# Designing a helical minibinder against a Bacillus CDI immunity protein

A surface that mixes hydrocarbon with charge poses a double problem. A binder must cover the greasy side chains closely enough to exclude water, yet avoid burying nearby carboxylates without a partner. The target here, a CDI immunity protein domain-containing protein from Bacillus, presented such a site, with phenylalanine, valine and isoleucine lying among aspartates and glutamates.

Target sequence: MNRILESQQIKESHFPITAFFNVLADSEFLEVIENLSKEVGTAINDVGCTFPCELEPDEESFEGIEFGVIDEEVIVDYPTFYYYLRIACDSYISDFPQYKEKIESLLKVIAQKYNIEEV

Starting design: SNLEAMIVLLSQIKDRLRRQFDAAVASGEASMTEEEMERVEDQLDRLMSKLRELARELEAGGDSPEEVAQKFRQGQGYIDEVRDILREIRAQ

The starting minibinder had 92 residues and met the target with helices 1 and 3. Each new design was made from the baseline, meaning the best design so far, and compared with it. Every structure and binding outcome described here came from computation, and none from experiment.

## 1. L86F

The mutation L86F, in binder helix 3, made predicted affinity fall sharply. Leucine had only grazed target I70, whereas phenylalanine packed against it, as did binder V82. Elsewhere, binder L9 lost contact with target V69, and binder R87 lost its salt bridge to target D71. The rigid ring may have improved local packing at the expense of how the two helices sat.

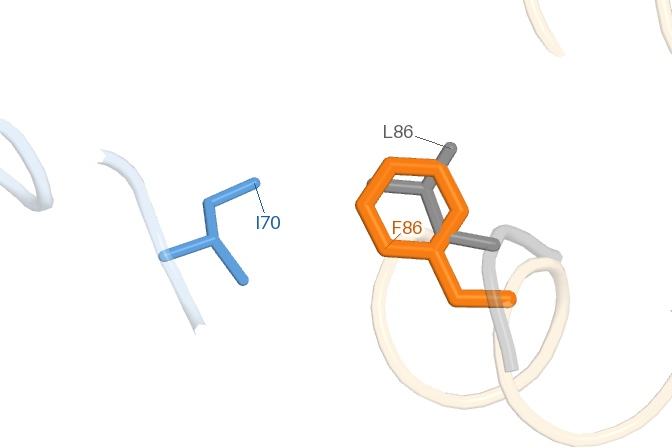
Binder mutation L86F beside target I70, with the old side chain in gray, the new one in orange and the target in blue. Only one of the repeated predictions is pictured each time, with dashes for its possible hydrogen bonds; the text counts only contacts that most of the models share.

## 2. Q12Y

With Q12Y in helix 1, predicted affinity fell far below the baseline. Glutamine had hydrogen-bonded to target N2 and N22 while resting against target F15 and N22. Tyrosine managed only a glancing contact with target N2. Although some contacts formed elsewhere, binder M6, V8 and L9 came away from target N45, V23 and V47, respectively, suggesting that the ring was too bulky for this position.

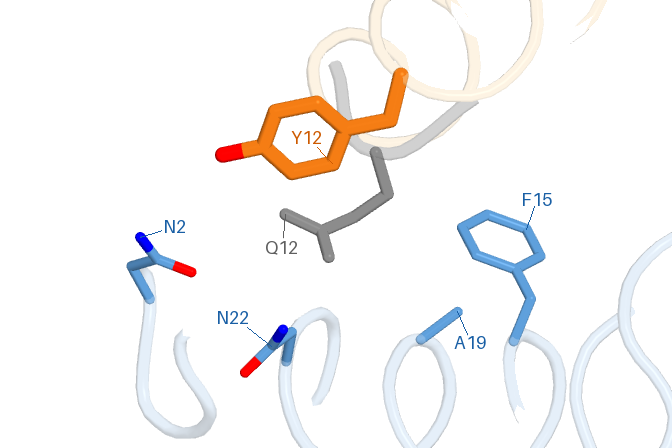
Binder mutation Q12Y with target N2, F15, A19 and N22.

## 3. L9F and R16I

This design combined L9F and R16I in helix 1, and predicted affinity fell steeply. Binder L9 had nestled among target V23, V47 and V69, while binder R16 had formed salt bridges with target E12 and E72 and lain against target F15. The mutant could not be placed reliably on the target, so its contacts were unknown. Crowding and lost polar bonds were both plausible causes, but the pair could not separate them.

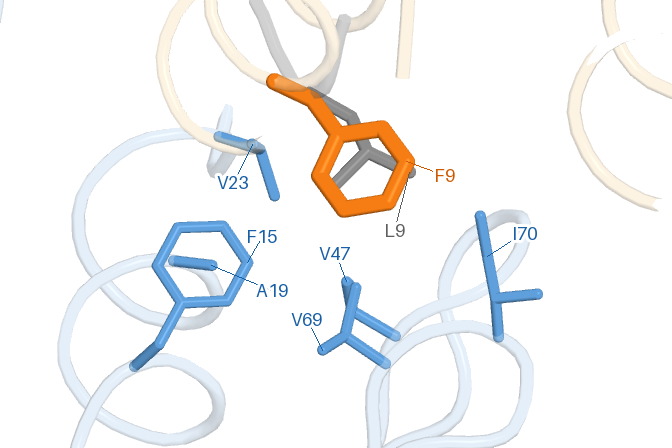
Binder mutation L9F among target F15, A19, V23, V47, V69 and I70.

## 4. R16I and L86Q

Pairing R16I in helix 1 with L86Q in helix 3 brought a large fall in predicted affinity. No trustworthy binding arrangement emerged. Isoleucine had no polar group to replace arginine's bonds to target E12 and E72, and glutamine put an amide where leucine had brushed target I70. Sharing R16I with design 3 cast suspicion on that mutation without isolating its effect.

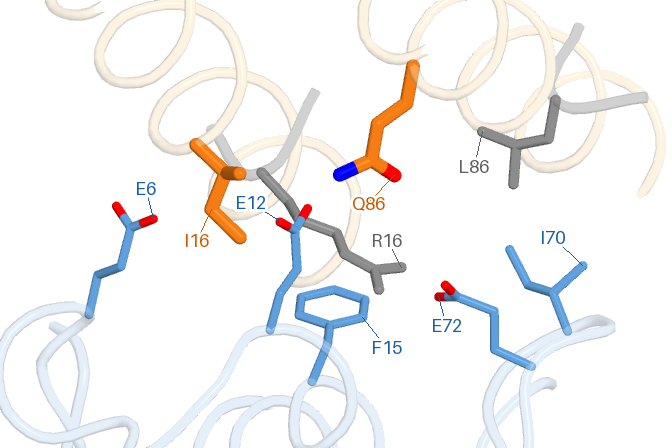
Binder mutations R16I and L86Q with target E6, E12, F15, I70 and E72.

## 5. M6F and R19K

M6F and R19K were made together in helix 1, and predicted affinity fell markedly. Binder M6 had touched target N45, but the phenylalanine lay against target I70 instead. Binder R19 had formed salt bridges with target E6 and E12, whereas lysine kept only the one to E6. Binder Q12 also lost its hydrogen bond to target N22.

Arginine's broad guanidinium group is better suited than lysine's amine to spanning two carboxylates. That difference may have mattered, although the new ring could equally have shifted the helix.

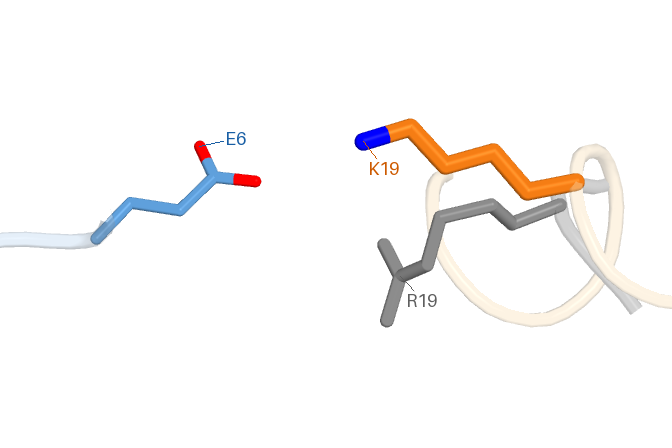
Binder mutation R19K near target E6, with the old binder laid onto the new pose.

## 6. V82A

Predicted affinity was next computed for V82A in helix 3, and it fell. Valine had made only light contact with target I70, and alanine made no consistent contact at all. So small a contact change did not fully explain the result. The valine may also have supported the binder's own packing.

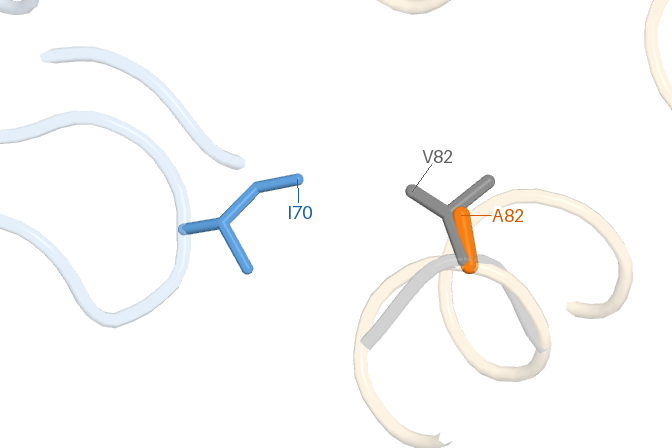
Binder mutation V82A next to target I70.

## 7. L9W and R90Y

When L9W in helix 1 was combined with R90Y in helix 3, predicted affinity fell sharply. The binder's position on the target became too uncertain to assign contacts. Tryptophan may have overfilled the space that leucine had occupied among the target's valines, while tyrosine could not reproduce arginine's salt bridge to target D71. Either mutation, or both, could have been responsible.

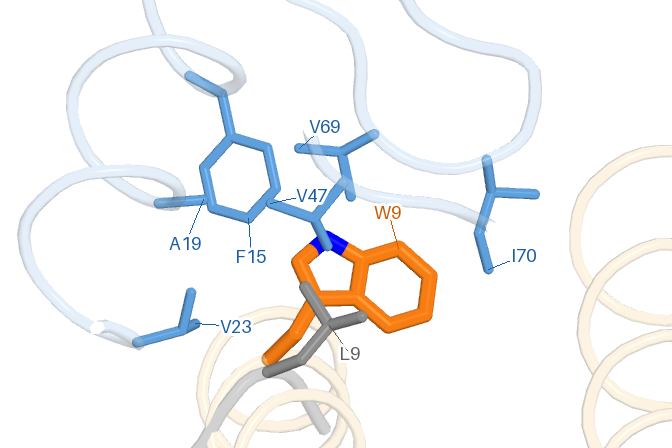
Binder mutation L9W with target F15, A19, V23, V47, V69 and I70.

## 8. D15E

The helix 1 mutation D15E left predicted affinity essentially unchanged. Aspartate had sat close to the like charge of target E6. The longer glutamate no longer did so and just reached target N2. Relieving that apparent repulsion created no substantial new interaction, which may explain the lack of benefit. The mutation was not kept.

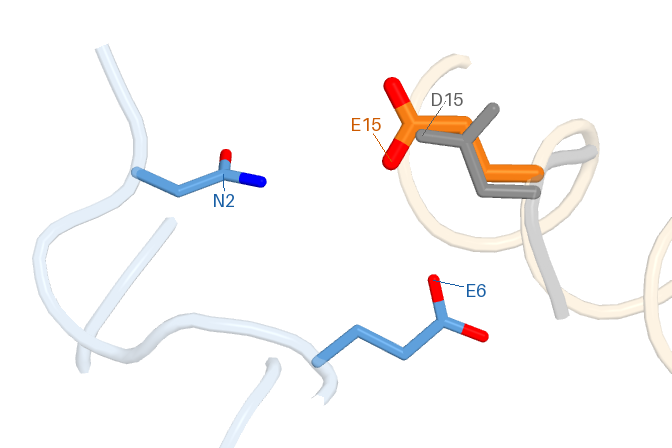
Binder mutation D15E alongside target N2 and E6.

## 9. Q12E

Q12E exchanged an amide for a carboxylate in helix 1, and predicted affinity fell. The glutamate still lay against target F15, but the hydrogen bonds to target N2 and N22 disappeared, along with the packing against N22. Binder V8 and L9 also lost target V23 and V47, respectively. Because the side chain's size hardly changed, the likely difficulty was a negative charge beside a hydrophobic patch on an acidic surface.

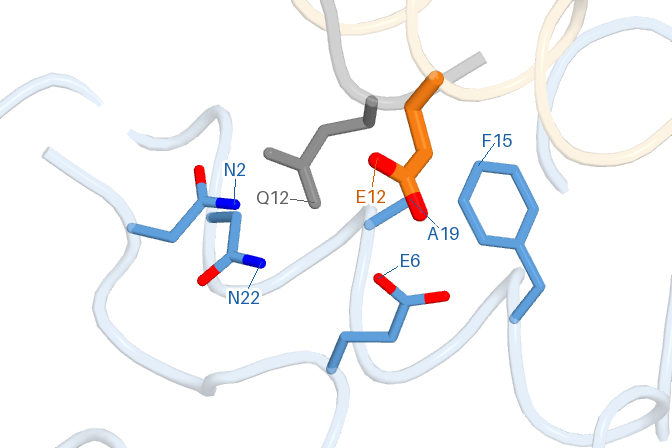
Binder mutation Q12E with target N2, E6, F15, A19 and N22.

## 10. Q12D

With Q12D, a shorter acid at the same position, predicted affinity again fell below the baseline. Aspartate retained only target F15 from glutamine's partners, and the surrounding contacts changed just as they had with glutamate. The matching behavior of two acids of different length pointed toward charge, more than reach, as the cause.

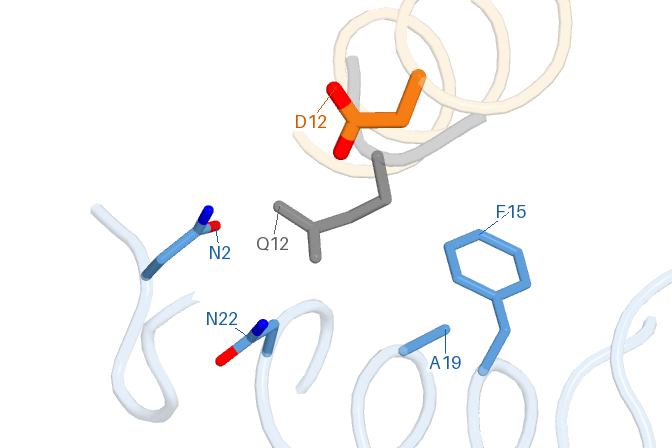
Binder mutation Q12D near target N2, F15, A19 and N22.

## 11. L9Y

The single mutation L9Y in helix 1 produced a steep fall in predicted affinity. Leucine had fitted against target V23, V47 and V69, but no dependable complex was obtained with tyrosine. This time an aromatic residue at binder position 9 was sufficient for the loss. Together with designs 3 and 7, the result suggested that the valine patch had little room for a ring.

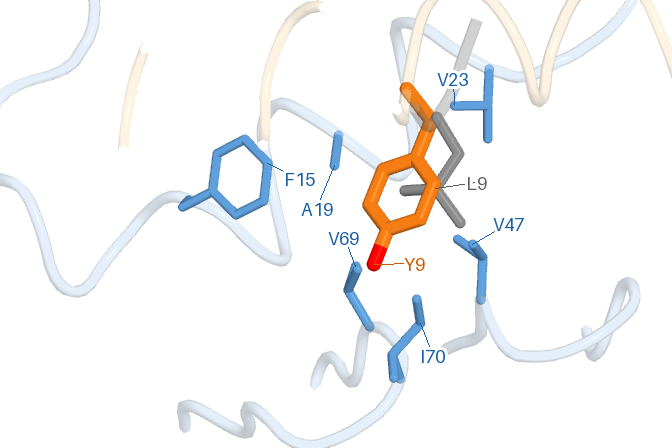
Binder mutation L9Y among target F15, A19, V23, V47, V69 and I70.

## 12. R16H

R16H placed histidine in helix 1, and predicted affinity rose. Arginine had formed salt bridges with target E12 and E72 and a hydrogen bond to the backbone of target E12. Histidine hydrogen-bonded to both glutamates, packed against both, and preserved the contact with target F15. Its compact polar ring apparently fitted well enough that salt bridges were unnecessary here.

Binder R19 and L86 gained packing against target E12 and I70, respectively. In exchange, binder M6 lost target N45, binder L9 lost target V69, and binder R87 lost its salt bridge to target D71. R16H was carried forward in the new baseline.

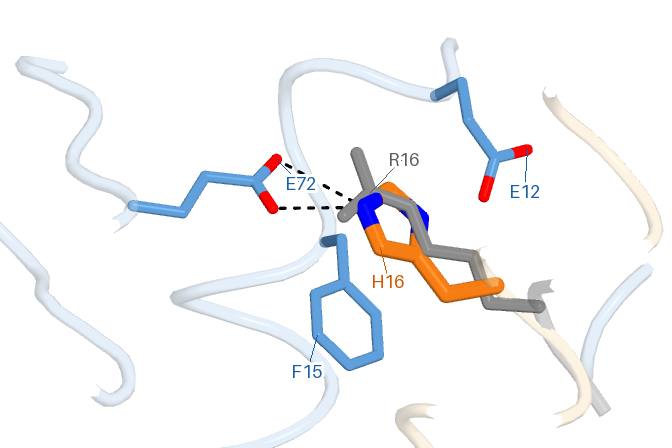
Binder mutation R16H with target E12, F15 and E72.

## 13. L9D

Adding L9D to helix 1 of the R16H baseline made predicted affinity fall greatly. Leucine had packed against target V23 and V47, whereas aspartate only skimmed those residues and target I44. The hydrogen bonds from binder Q12 to target N2 and from binder Q76 to target D46 also vanished. A short, charged side chain probably left the patch poorly covered and found no partner to compensate for shedding water.

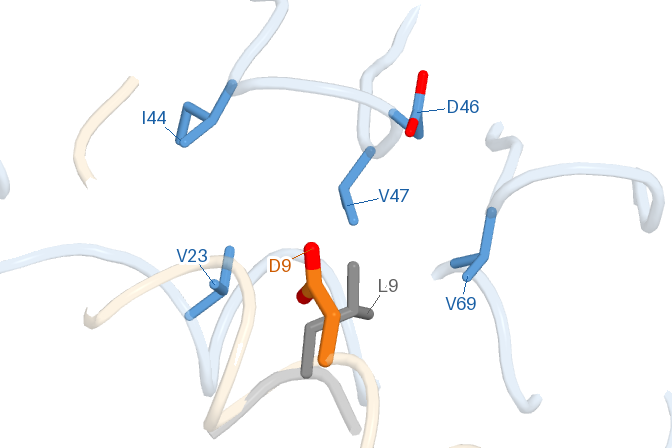
Binder mutation L9D beside target V23, I44, D46, V47 and V69.

## 14. Q12L and L86M

This design joined Q12L in helix 1 with L86M in helix 3, and predicted affinity rose. Binder L12 gave up glutamine's hydrogen bonds but packed against target A19 as well as F15 and N22. Binder M86 kept leucine's contact with target I70 and extended to target E72. In addition, binder N2 and M6 settled against target N45, and binder V82 against target I70.

Broader packing seemed to outweigh the lost hydrogen bonds, although this comparison alone could not divide the credit. Both mutations joined R16H in the baseline.

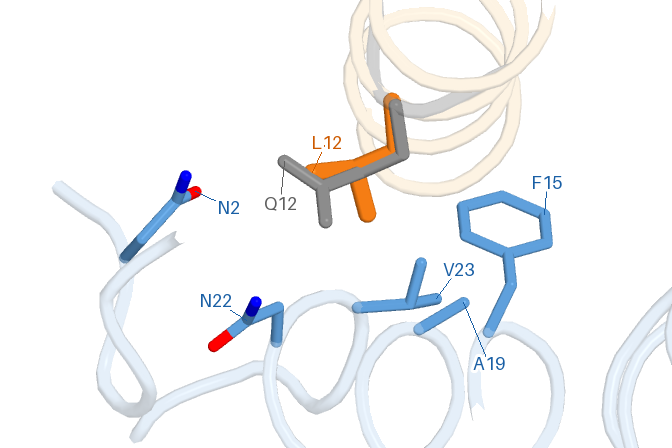
Binder mutation Q12L with target N2, F15, A19, N22 and V23.

## 15. A5E and I79E

After A5E in helix 1 and I79E in helix 3 were introduced together, predicted affinity fell. Binder A5 had lightly touched target V23 and N45. Its replacement packed against target A25 and hydrogen-bonded to that residue's backbone, but also approached target E28. At binder position 79, packing against target D46 gave way to another close pairing of negative charges, and binder Q76 lost its hydrogen bond to that aspartate. Repulsion at either site could have explained the fall, and neither mutation was kept.

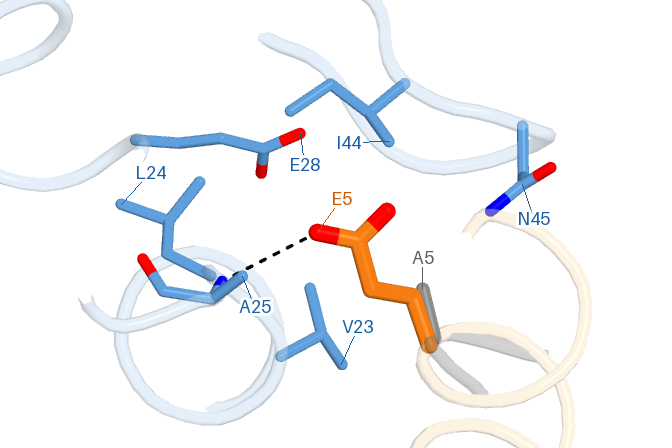
Binder mutation A5E near target V23, L24, A25, E28, I44 and N45.

## 16. M86L

M86L restored the original leucine in helix 3, and predicted affinity held about level. Leucine kept target I70 but no longer reached target E72, which gained a salt bridge from binder R90. Some packing elsewhere was lost without evident cost. Since this design still contained Q12L, it implied that Q12L had supplied most of the gain in design 14. The baseline retained methionine.

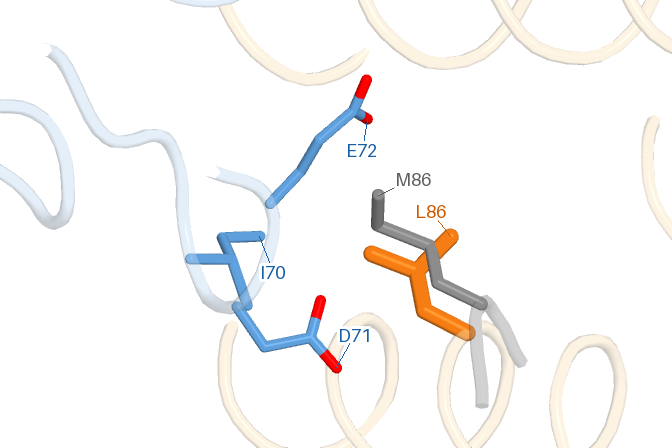
Binder mutation M86L alongside target I70, D71 and E72.

## 17. V8T

V8T in helix 1 made no appreciable difference to predicted affinity. Threonine, branched like valine and similar in size, maintained the packing against target V23, although binder N2 and M6 lost contact with target N45. Shape seemed to matter more here than strict hydrophobicity. The baseline kept valine.

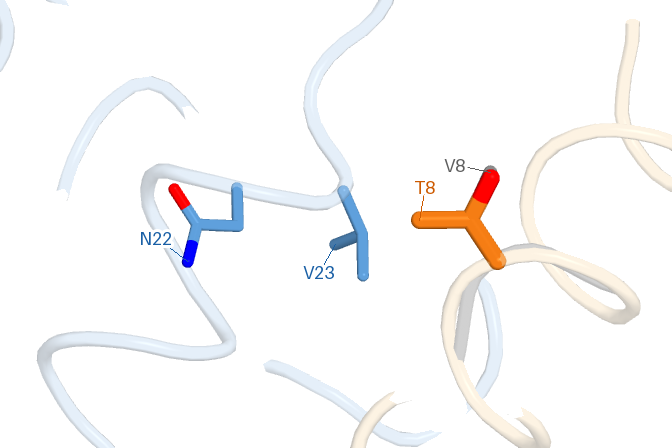
Binder mutation V8T beside target N22 and V23.

## The resulting binder

The best design overall was design 14, carrying Q12L, R16H and L86M. Its predicted affinity stood far above that of the starting design, and its interface was modelled with confidence.

Final sequence: SNLEAMIVLLSLIKDHLRRQFDAAVASGEASMTEEEMERVEDQLDRLMSKLRELARELEAGGDSPEEVAQKFRQGQGYIDEVRDIMREIRAQ

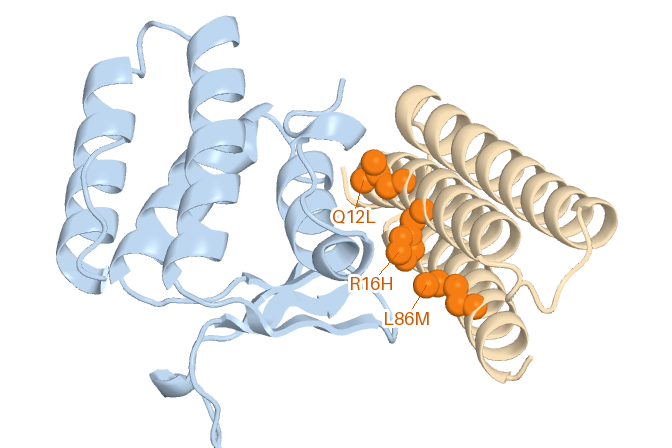
The whole final complex, with the target in pale blue, the binder in pale orange and the side chains changed by Q12L, R16H and L86M as orange spheres.

## What the predictions favored at this site

On binder helix 1, the predictions favored medium-sized aliphatic side chains over the target's hydrophobic patch. Binder L9 covered target V23 and V47, binder L12 covered target F15, A19 and N22, and binder I13, which was never varied, met target F15, V69 and I70. Binder position 8 accepted valine or threonine. Farther along, polar side chains met the acids: histidine was preferred to arginine at binder position 16, against target E12 and E72, while binder R19 spanned target E6 and E12.

On helix 3, the favored partners for target I70 were valine over alanine at binder position 82 and either leucine or methionine at position 86. In the final model, binder Q76, I79 and R83 engaged target D46, and binder R83 and R87 formed salt bridges with target D71.

The predictions argued most clearly against aromatic rings at binder positions 9, 12 and 86 and against acids at positions 9 and 12. Evidence against R16I, M6F, R19K, L86Q, R90Y and new glutamates near target E28 or D46 was less direct, because it came only from paired mutations. Overall, predicted affinity was highest when snug aliphatic packing covered the hydrophobic center and hydrogen-bond donors or positive charges faced the surrounding carboxylates.